The binder covered a mostly helical surface of an antibiotic biosynthesis monooxygenase from Pseudomonadota, together with an adjoining strand and a loop near the N-terminus.

Target sequence: MYGLISKMKTLPGQRDTLVGILVQGSKAMPGCIHYIIAKDIHDEHTLWVVETWESAQAHQSSLSLPTVVEAMARGQPLVAEVERRIETLPVSIASCN

Starting binder sequence: QVYFDLDDFDDEDAYIFRRYVKLYRKGFRKQIKKYKRYYKKKGDPKEFRKFLKKYRKRYRYWFRRFIKQIKKLLKKRRKQQ

Backbone model:
């Protein structure tokens, strides 16, 4: 498994718009296990994206999907900064029922 | 601007390429115009200059990466022919 944790800041007032773009762009990505979009509790301009992929190759291949390319074109203008981008090796996924 | 050689792609692929580039550039111009007004209304022209410097630098970096992703998308389309 291949993991990514991203911390992004948006331009003022654009966080909800970017969230919507990311939701649409992530709907059908082969090899994606999790795609979690989270608003930062304290900073209204900050969001987090937590991704889990079957492999690094699956993630790399997703970047050329038409829906993802369109989401990049619509979303990148709204991003002020990518503060953190952390690659991980997920070893377990637990369901908490 | 990053030049991309379109001789490797047919007319439909060239149209798709130009459409994505137009969408991307339009998005950046729209935000520059919006936040120019925003910072002017706040009486903060120094913050607009700071915003614009960082934003244009990010645009150049991400635009080059975006062009590479369009190229990959178009190459996949050709293989499916």
């Amino acid at each position: 498994m291949y993991g990514l944790i991203s911390k992004m800041k948006t331009l003022p007032g654009q966080r909800d718009t970017l969230v919507g773009i990311l939701v649409q762009g992530s709907k059908a990505m082969p090899g994606c296990i999790h795609y979690i979009i989270a608003k930062d509790i304290h900073d209204e301009h900050t969001l987090w994206v937590v991704e889990t992929w079957e492999s690094a190759q699956a993630h790399q291949s997703s970047l050329s999907l038409p829906t993802v390319v369109e989401a990049m074109a619509r979303g990148q203008p709204l991003v002020a900064e990518v503060e953190r981008r952390i690659e991980t090796l997920p070893v377990s996924i637990a369901s908490c029922n | 601007q990053v030049y991309f050689d379109l001789d490797d792609f047919d007319d439909e692929d060239a149209y798709i390429f130009r459409r994505y580039v137009k969408l991307y550039r339009k998005g950046f111009r729209k935000q520059i115009k919006k936040y120019k007004r925003y910072y002017k209304k706040k009486g903060d022209p120094k913050e607009f200059r700071k915003f614009l410097k960082k934003y244009r630098k990010r645009y150049r970096y991400w635009f080059r990466r975006f062009i590479k992703q369009i190229k990959k998308l178009l190459k996949k389309r050709r293989k499916q022919q």

Two helices of the 81-residue minibinder lay across the target's helical stretch from Ser61 to Leu78, reaching its strand at Ala80 and its loop at Leu11 and Pro12. All structures and binding changes were computed, not measured in the laboratory. Each mutant was compared with the incumbent, the best design up to that point. Throughout, changed residues belong to the binder and their contact partners to the target.

The first mutant, W62N+K72H, altered the second helix, where Trp62 rested on target Gln76 and Val79 and Lys72 grazed Gln60 and Ser64. For binding to the target, the pair was predicted to be detrimental. His72 settled against Ser64, but Asn62 kept only Gln76, suggesting that a small amide could not replace the indole's broad surface.

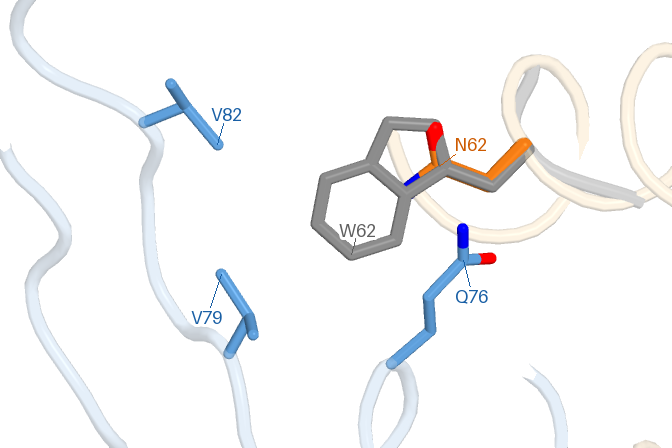
W62N beside target Gln76, Val79 and Val82, with the old side chain gray, the new one orange and target residues blue. Here and below, any dashes link polar atoms that lie close in one sampled model; the description keeps to bonds found in a majority of the models.

L23P+Y38W changed the first helix, where Leu23 met target Ala73 and Arg74 and Tyr38 met Pro12. It was expected to weaken binding greatly. No reliable bound arrangement emerged. Proline probably disrupted the helix, although the bulkier Trp38 may have contributed.

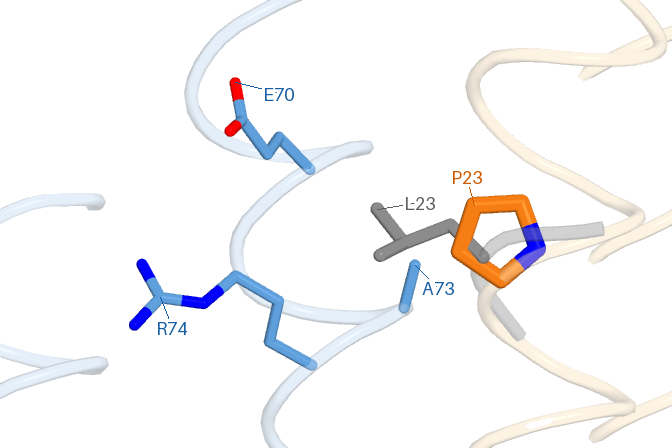
L23P beside target Glu70, Ala73 and Arg74.

R19K+Q69N replaced Arg19, which brushed target Glu70 from the first helix, and Gln69, which lay against Leu63 from the second. According to the prediction, this mutant bound better, and it became the incumbent. Asn69 retained Leu63 and Lys19 had no stable partner. Elsewhere, binder Gln31 lost its hydrogen bond to Gln14, and binder Arg58 its packing against Ala80. The contacts did not explain the gain.

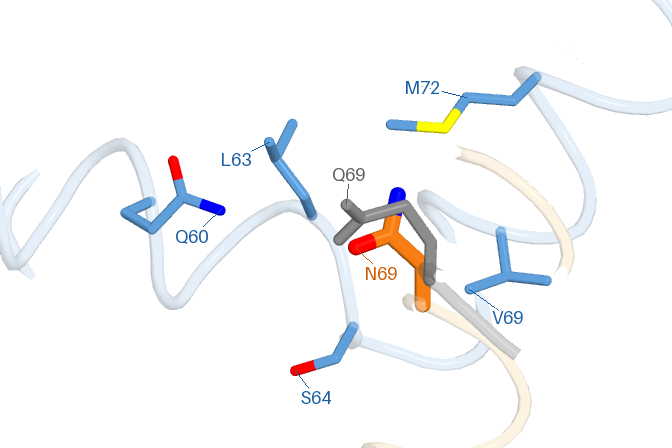
Q69N beside target Leu63, Ser64, Val69 and Met72.

Y38F+Y55L altered Tyr38, which touched target Pro12, and second-helix Tyr55, which rested on Pro77 and hydrogen-bonded to its backbone. The computed effect on binding was strongly detrimental. Phe38 made no lasting contact and Leu55 hardly reached Pro77, so the tyrosines' length and hydroxyl groups may both have mattered.

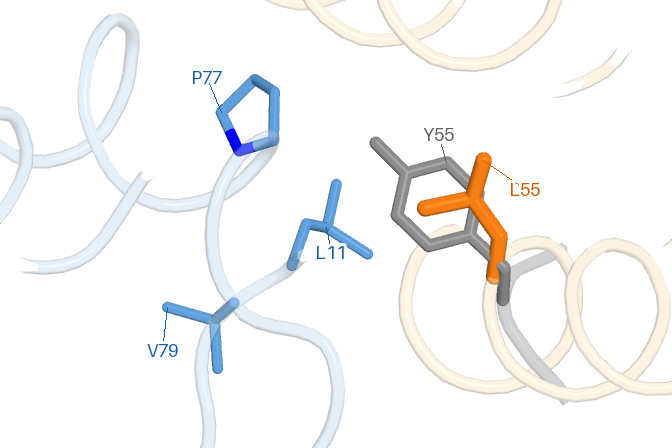
Y55L beside target Leu11, Pro77 and Val79.

N69F+L73A enlarged Asn69, next to target Leu63, and shortened Leu73, which covered Ser64, Pro66 and Val69 one turn along. Binding was expected to weaken sharply. Phe69 added Met72, but the new alanine kept only Ser64, and binder Phe28 lost Gln76 and Pro77. Redistributing bulk may have tilted the binder away from the middle of the site.

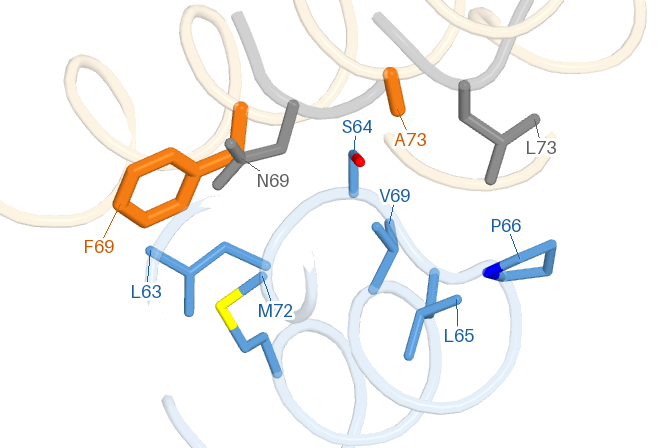
N69F+L73A beside target Leu63, Ser64, Pro66, Val69 and Met72.

Y24F+F28L changed two first-helix rings: Tyr24 lay on target Ala73 and Gln76, hydrogen-bonding to the latter, and Phe28 covered Gln76 and Pro77. The mutant was predicted to bind far worse than the incumbent. Phe24 kept only its packing against Gln76, Leu28 scarcely met Pro77, and binder Trp62 lost Val79 and Val82. The original pair probably helped seat both helices.

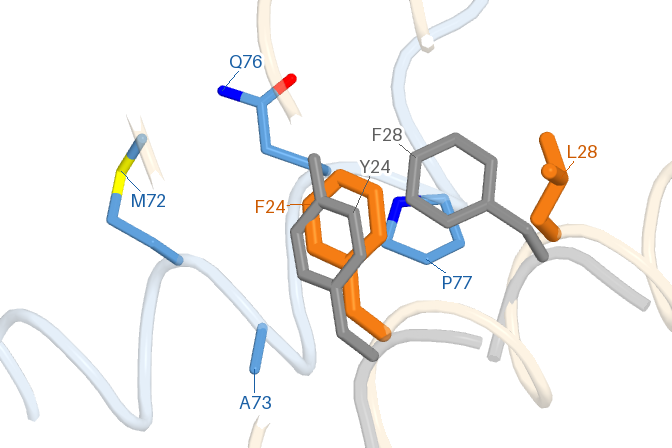
Y24F+F28L beside target Ala73, Gln76 and Pro77.

Q31Y+F51Y altered two neighbors of target Leu11: first-helix Gln31, which also touched Pro77 and Leu78, and second-helix Phe51. For modelled binding, the changes were detrimental. Both tyrosines held Leu11, and binder Lys54 gained a salt bridge to Glu81, but Tyr31 lost Pro77. The larger side chains may have fitted this patch less closely.

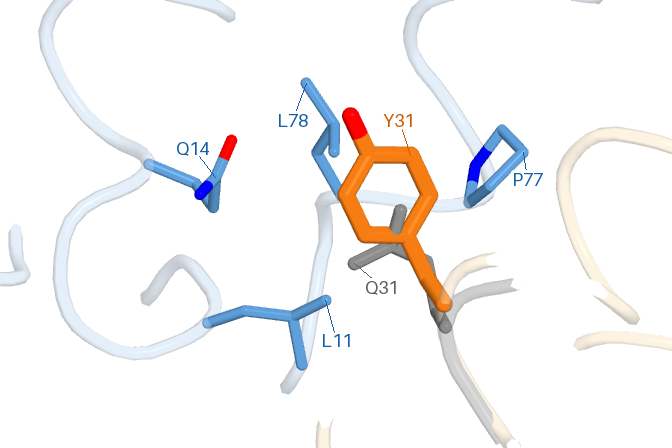
Q31Y beside target Leu11, Gln14, Pro77 and Leu78.

F51H+R58P replaced Phe51, against target Leu11, and Arg58, which hydrogen-bonded to the backbone of Ala80. It was expected to weaken binding severely. The binder could not be placed with confidence, plausibly because proline distorted the second helix and could not donate the hydrogen bond, while histidine offered a more polar surface.

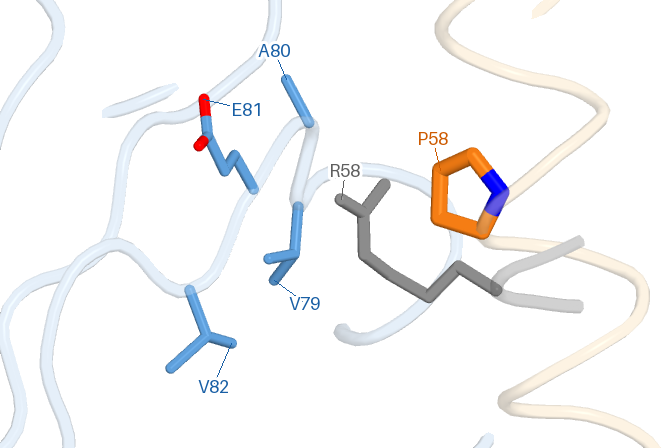
R58P beside target Val79, Ala80, Glu81 and Val82.

Y24H+L73F changed Tyr24, on target Ala73 and Gln76, and Leu73, on Ser64, Pro66 and Val69. According to the prediction, it bound worse than the incumbent. His24 preserved the tyrosine's contacts, including the hydrogen bond, whereas Phe73 lost Val69 and binder Lys76 lost its bond to Ser64. This hinted that a flat ring fitted less well than leucine.

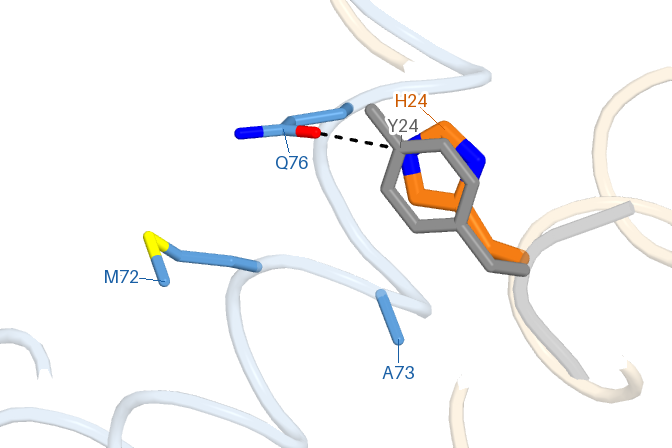
Y24H beside target Met72, Ala73 and Gln76.

Y20Q+F66L removed a ring from each helix: Tyr20 touched target Val69 and Glu70, and Phe66 touched Val69, Met72 and Ala73. For predicted binding, the pair was roughly neutral, and the incumbent stayed. Gln20 kept both partners, while Leu66 kept Met72 and Ala73. A new salt bridge from binder Lys19 to Glu70 may have offset losses, including binder Tyr24's hold on Gln76.

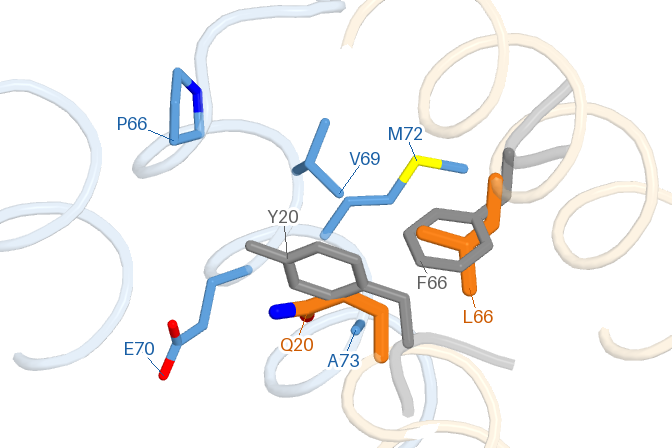
Y20Q+F66L beside target Val69, Glu70, Met72 and Ala73.

F51N+F66I replaced the rings lying against target Leu11 and against Val69, Met72 and Ala73, respectively. Binding was expected to fall steeply. Asn51 had no steady partner, Ile66 reached only Met72, and binder Tyr24 and Phe28 lost Gln76. Asparagine was probably too short and polar for Leu11, and isoleucine, branching near the backbone, may have reached less well than leucine.

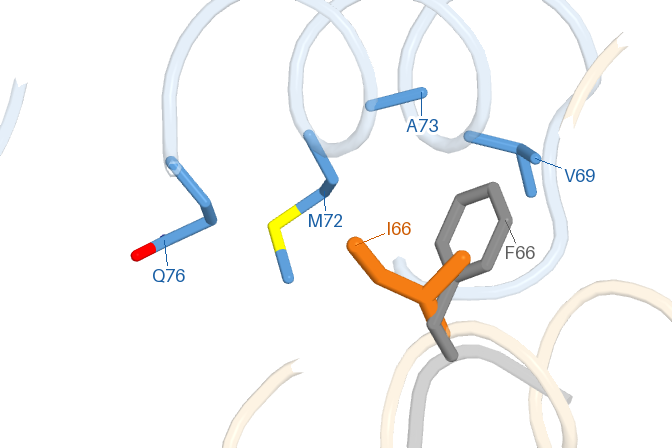
F66I beside target Val69, Met72, Ala73 and Gln76.

Y35L+K76R altered opposite ends of the interface. Tyr35 lay on target Leu11 and Pro12 and hydrogen-bonded to the Pro12 backbone, while Lys76 bonded to Ser64. The mutant was predicted to bind better than the incumbent and replaced it. Leu35 kept only Leu11, which binder Tyr55 now also touched, and Arg76 bonded to both Ser64 and the Ser61 backbone. Arginine's multiple donors may have secured that end, although neither change was tested alone.

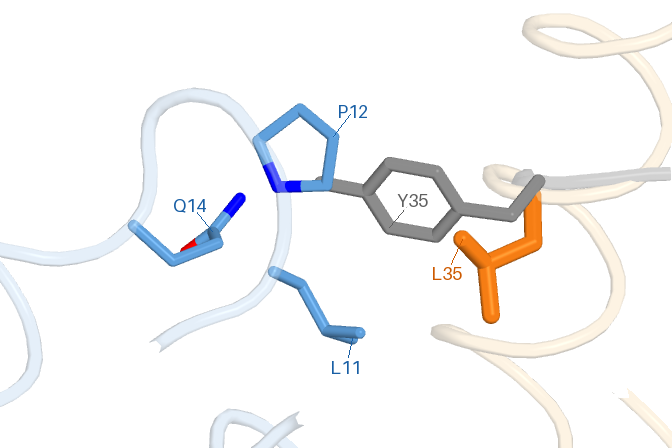
Y35L beside target Leu11, Pro12 and Gln14.

F28G+Q31M changed Phe28, over target Gln76 and Pro77, and Gln31, among Leu11, Pro77 and Leu78. The modelled effect on binding was highly detrimental. Met31 kept those partners and added Gln14, but Gly28 only skimmed Pro77. Loss of the ring, together with glycine's low helix propensity, was the likelier cause.

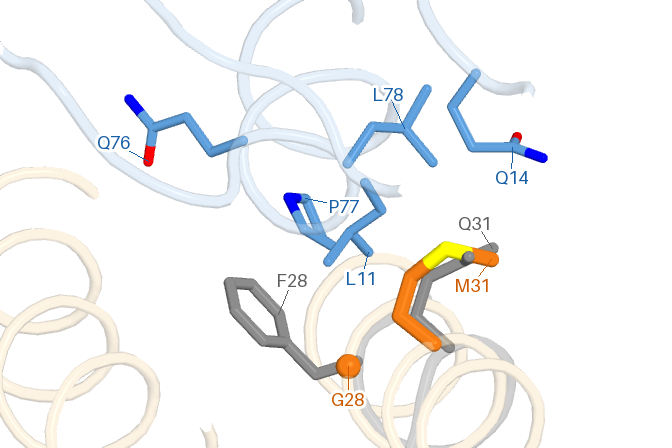
F28G+Q31M beside target Leu11, Gln14, Gln76, Pro77 and Leu78.

R58N+W62Q shortened Arg58, which hydrogen-bonded to the target backbone at Val79 and Ala80, and Trp62, which spanned Gln76, Val79 and Val82. It was expected to weaken binding. Asn58 bonded only to Val79 and Gln62 touched only Gln76, suggesting that the strand was best reached by large side chains.

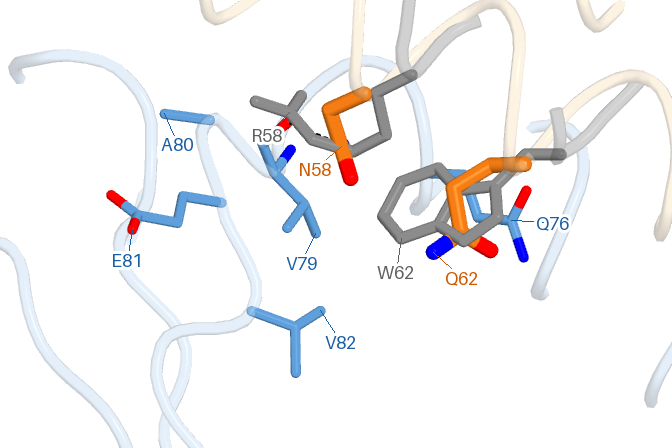
R58N+W62Q beside target Gln76, Val79, Ala80 and Val82.

F28L+F66V replaced Phe28, on target Gln76 and Pro77, and Phe66, on Val69, Met72 and Ala73. According to the prediction, this mutant bound much worse than the incumbent. No dependable complex was obtained, perhaps because shrinking a central side chain on each helix removed too much nonpolar surface.

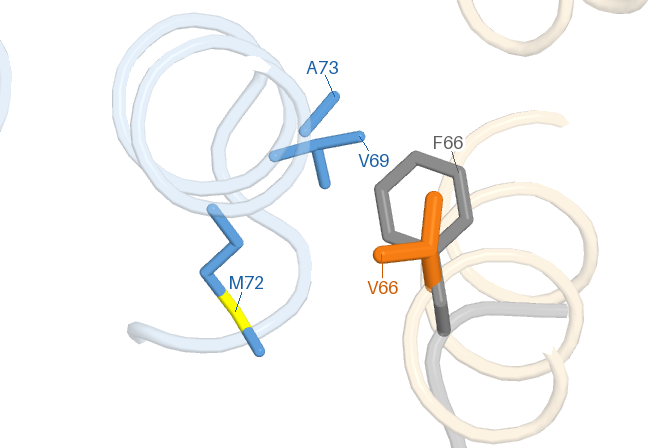
F66V beside target Val69, Met72 and Ala73.

K34I+N69Y changed first-helix Lys34, which grazed target Gln14, and Asn69, against Leu63. For computed binding, the pair was very detrimental. Ile34 remained marginal, while Tyr69 added Val69, Met72 and a hydrogen bond to the Leu63 backbone. However, binder Phe28 lost Gln76 and Pro77, as in the Phe69 mutant, suggesting that a ring here gained local contacts at the center's expense.

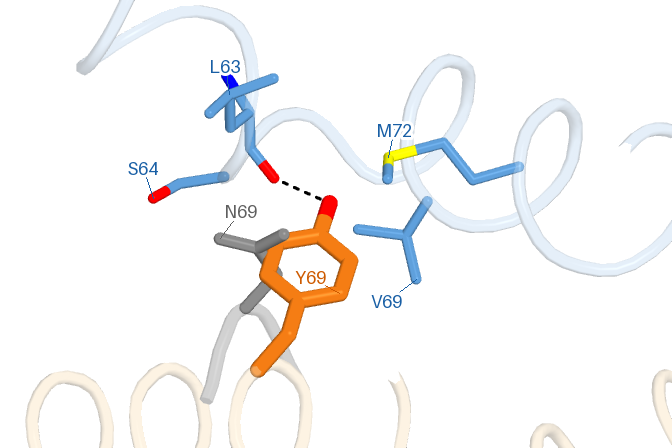
N69Y beside target Leu63, Val69 and Met72.

Y24E+F51Y altered Tyr24, on target Ala73 and Gln76, and Phe51, then touching Leu11 and Ala80. It was expected to weaken binding greatly. Tyr51 kept both partners and Glu24 still hydrogen-bonded to Gln76, but binder positions 24, 28 and 62 all stopped packing against that residue. The hydrogen bond apparently could not substitute for a ring.

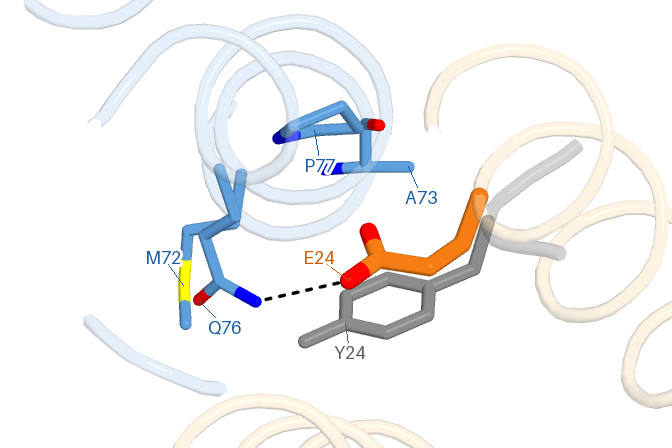
Y24E beside target Ala73, Gln76 and Pro77.

L23F+L73F enlarged Leu23, against target Ala73 and Arg74, and Leu73, against Ser64, Pro66 and Val69. Predicted binding was far worse than the incumbent's. The binder's placement was uncertain, leaving no contacts to interpret. Since an earlier Phe73 mutant had remained docked, crowding by Phe23 was a possible cause.

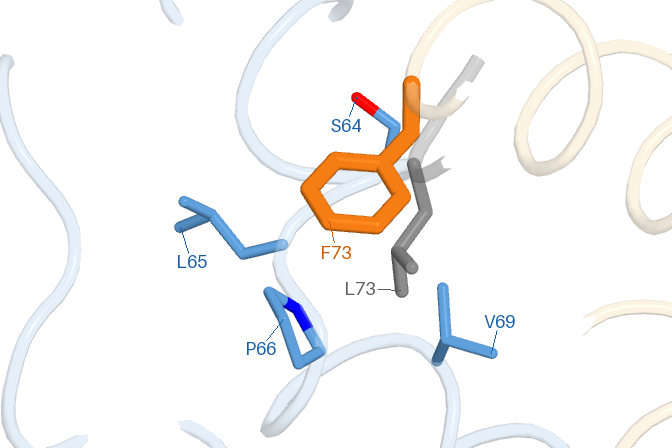
L73F beside target Ser64, Leu65, Pro66 and Val69.

The best design carried R19K+Y35L+Q69N+K76R, had a confidently modelled interface and was predicted to bind better than the starting binder.

Final binder sequence: QVYFDLDDFDDEDAYIFRKYVKLYRKGFRKQIKKLKRYYKKKGDPKEFRKFLKKYRKRYRYWFRRFIKNIKKLLKRRRKQQ

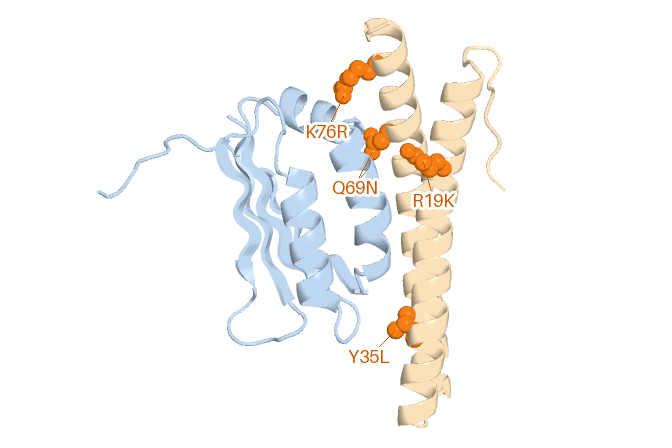
The final complex, with the target pale blue, the binder pale orange and side chains that differ from the start as orange spheres.

Because changes came in pairs, preferences at single positions remained inferences. The predictions favored an aromatic core of binder Tyr24, Phe28, Tyr55 and Trp62 around target Gln76 and Pro77, with Gln31 and Phe51 against target Leu11 and Arg58 bonding to the target backbone at Val79 and Ala80. Along the helical surface, they favored leucines at binder positions 23 and 73, a small amide at 69 and phenylalanine at 66, where leucine was tolerated alongside Gln20. At the ends, they favored binder Leu35 against target Leu11 together with Arg76 bonding to target Ser61 and Ser64. They disfavored proline or glycine within the helices, smaller replacements for the core rings, more polar residues at binder position 51, β-branched residues at 66, and rings at 23, 31, 69 or 73.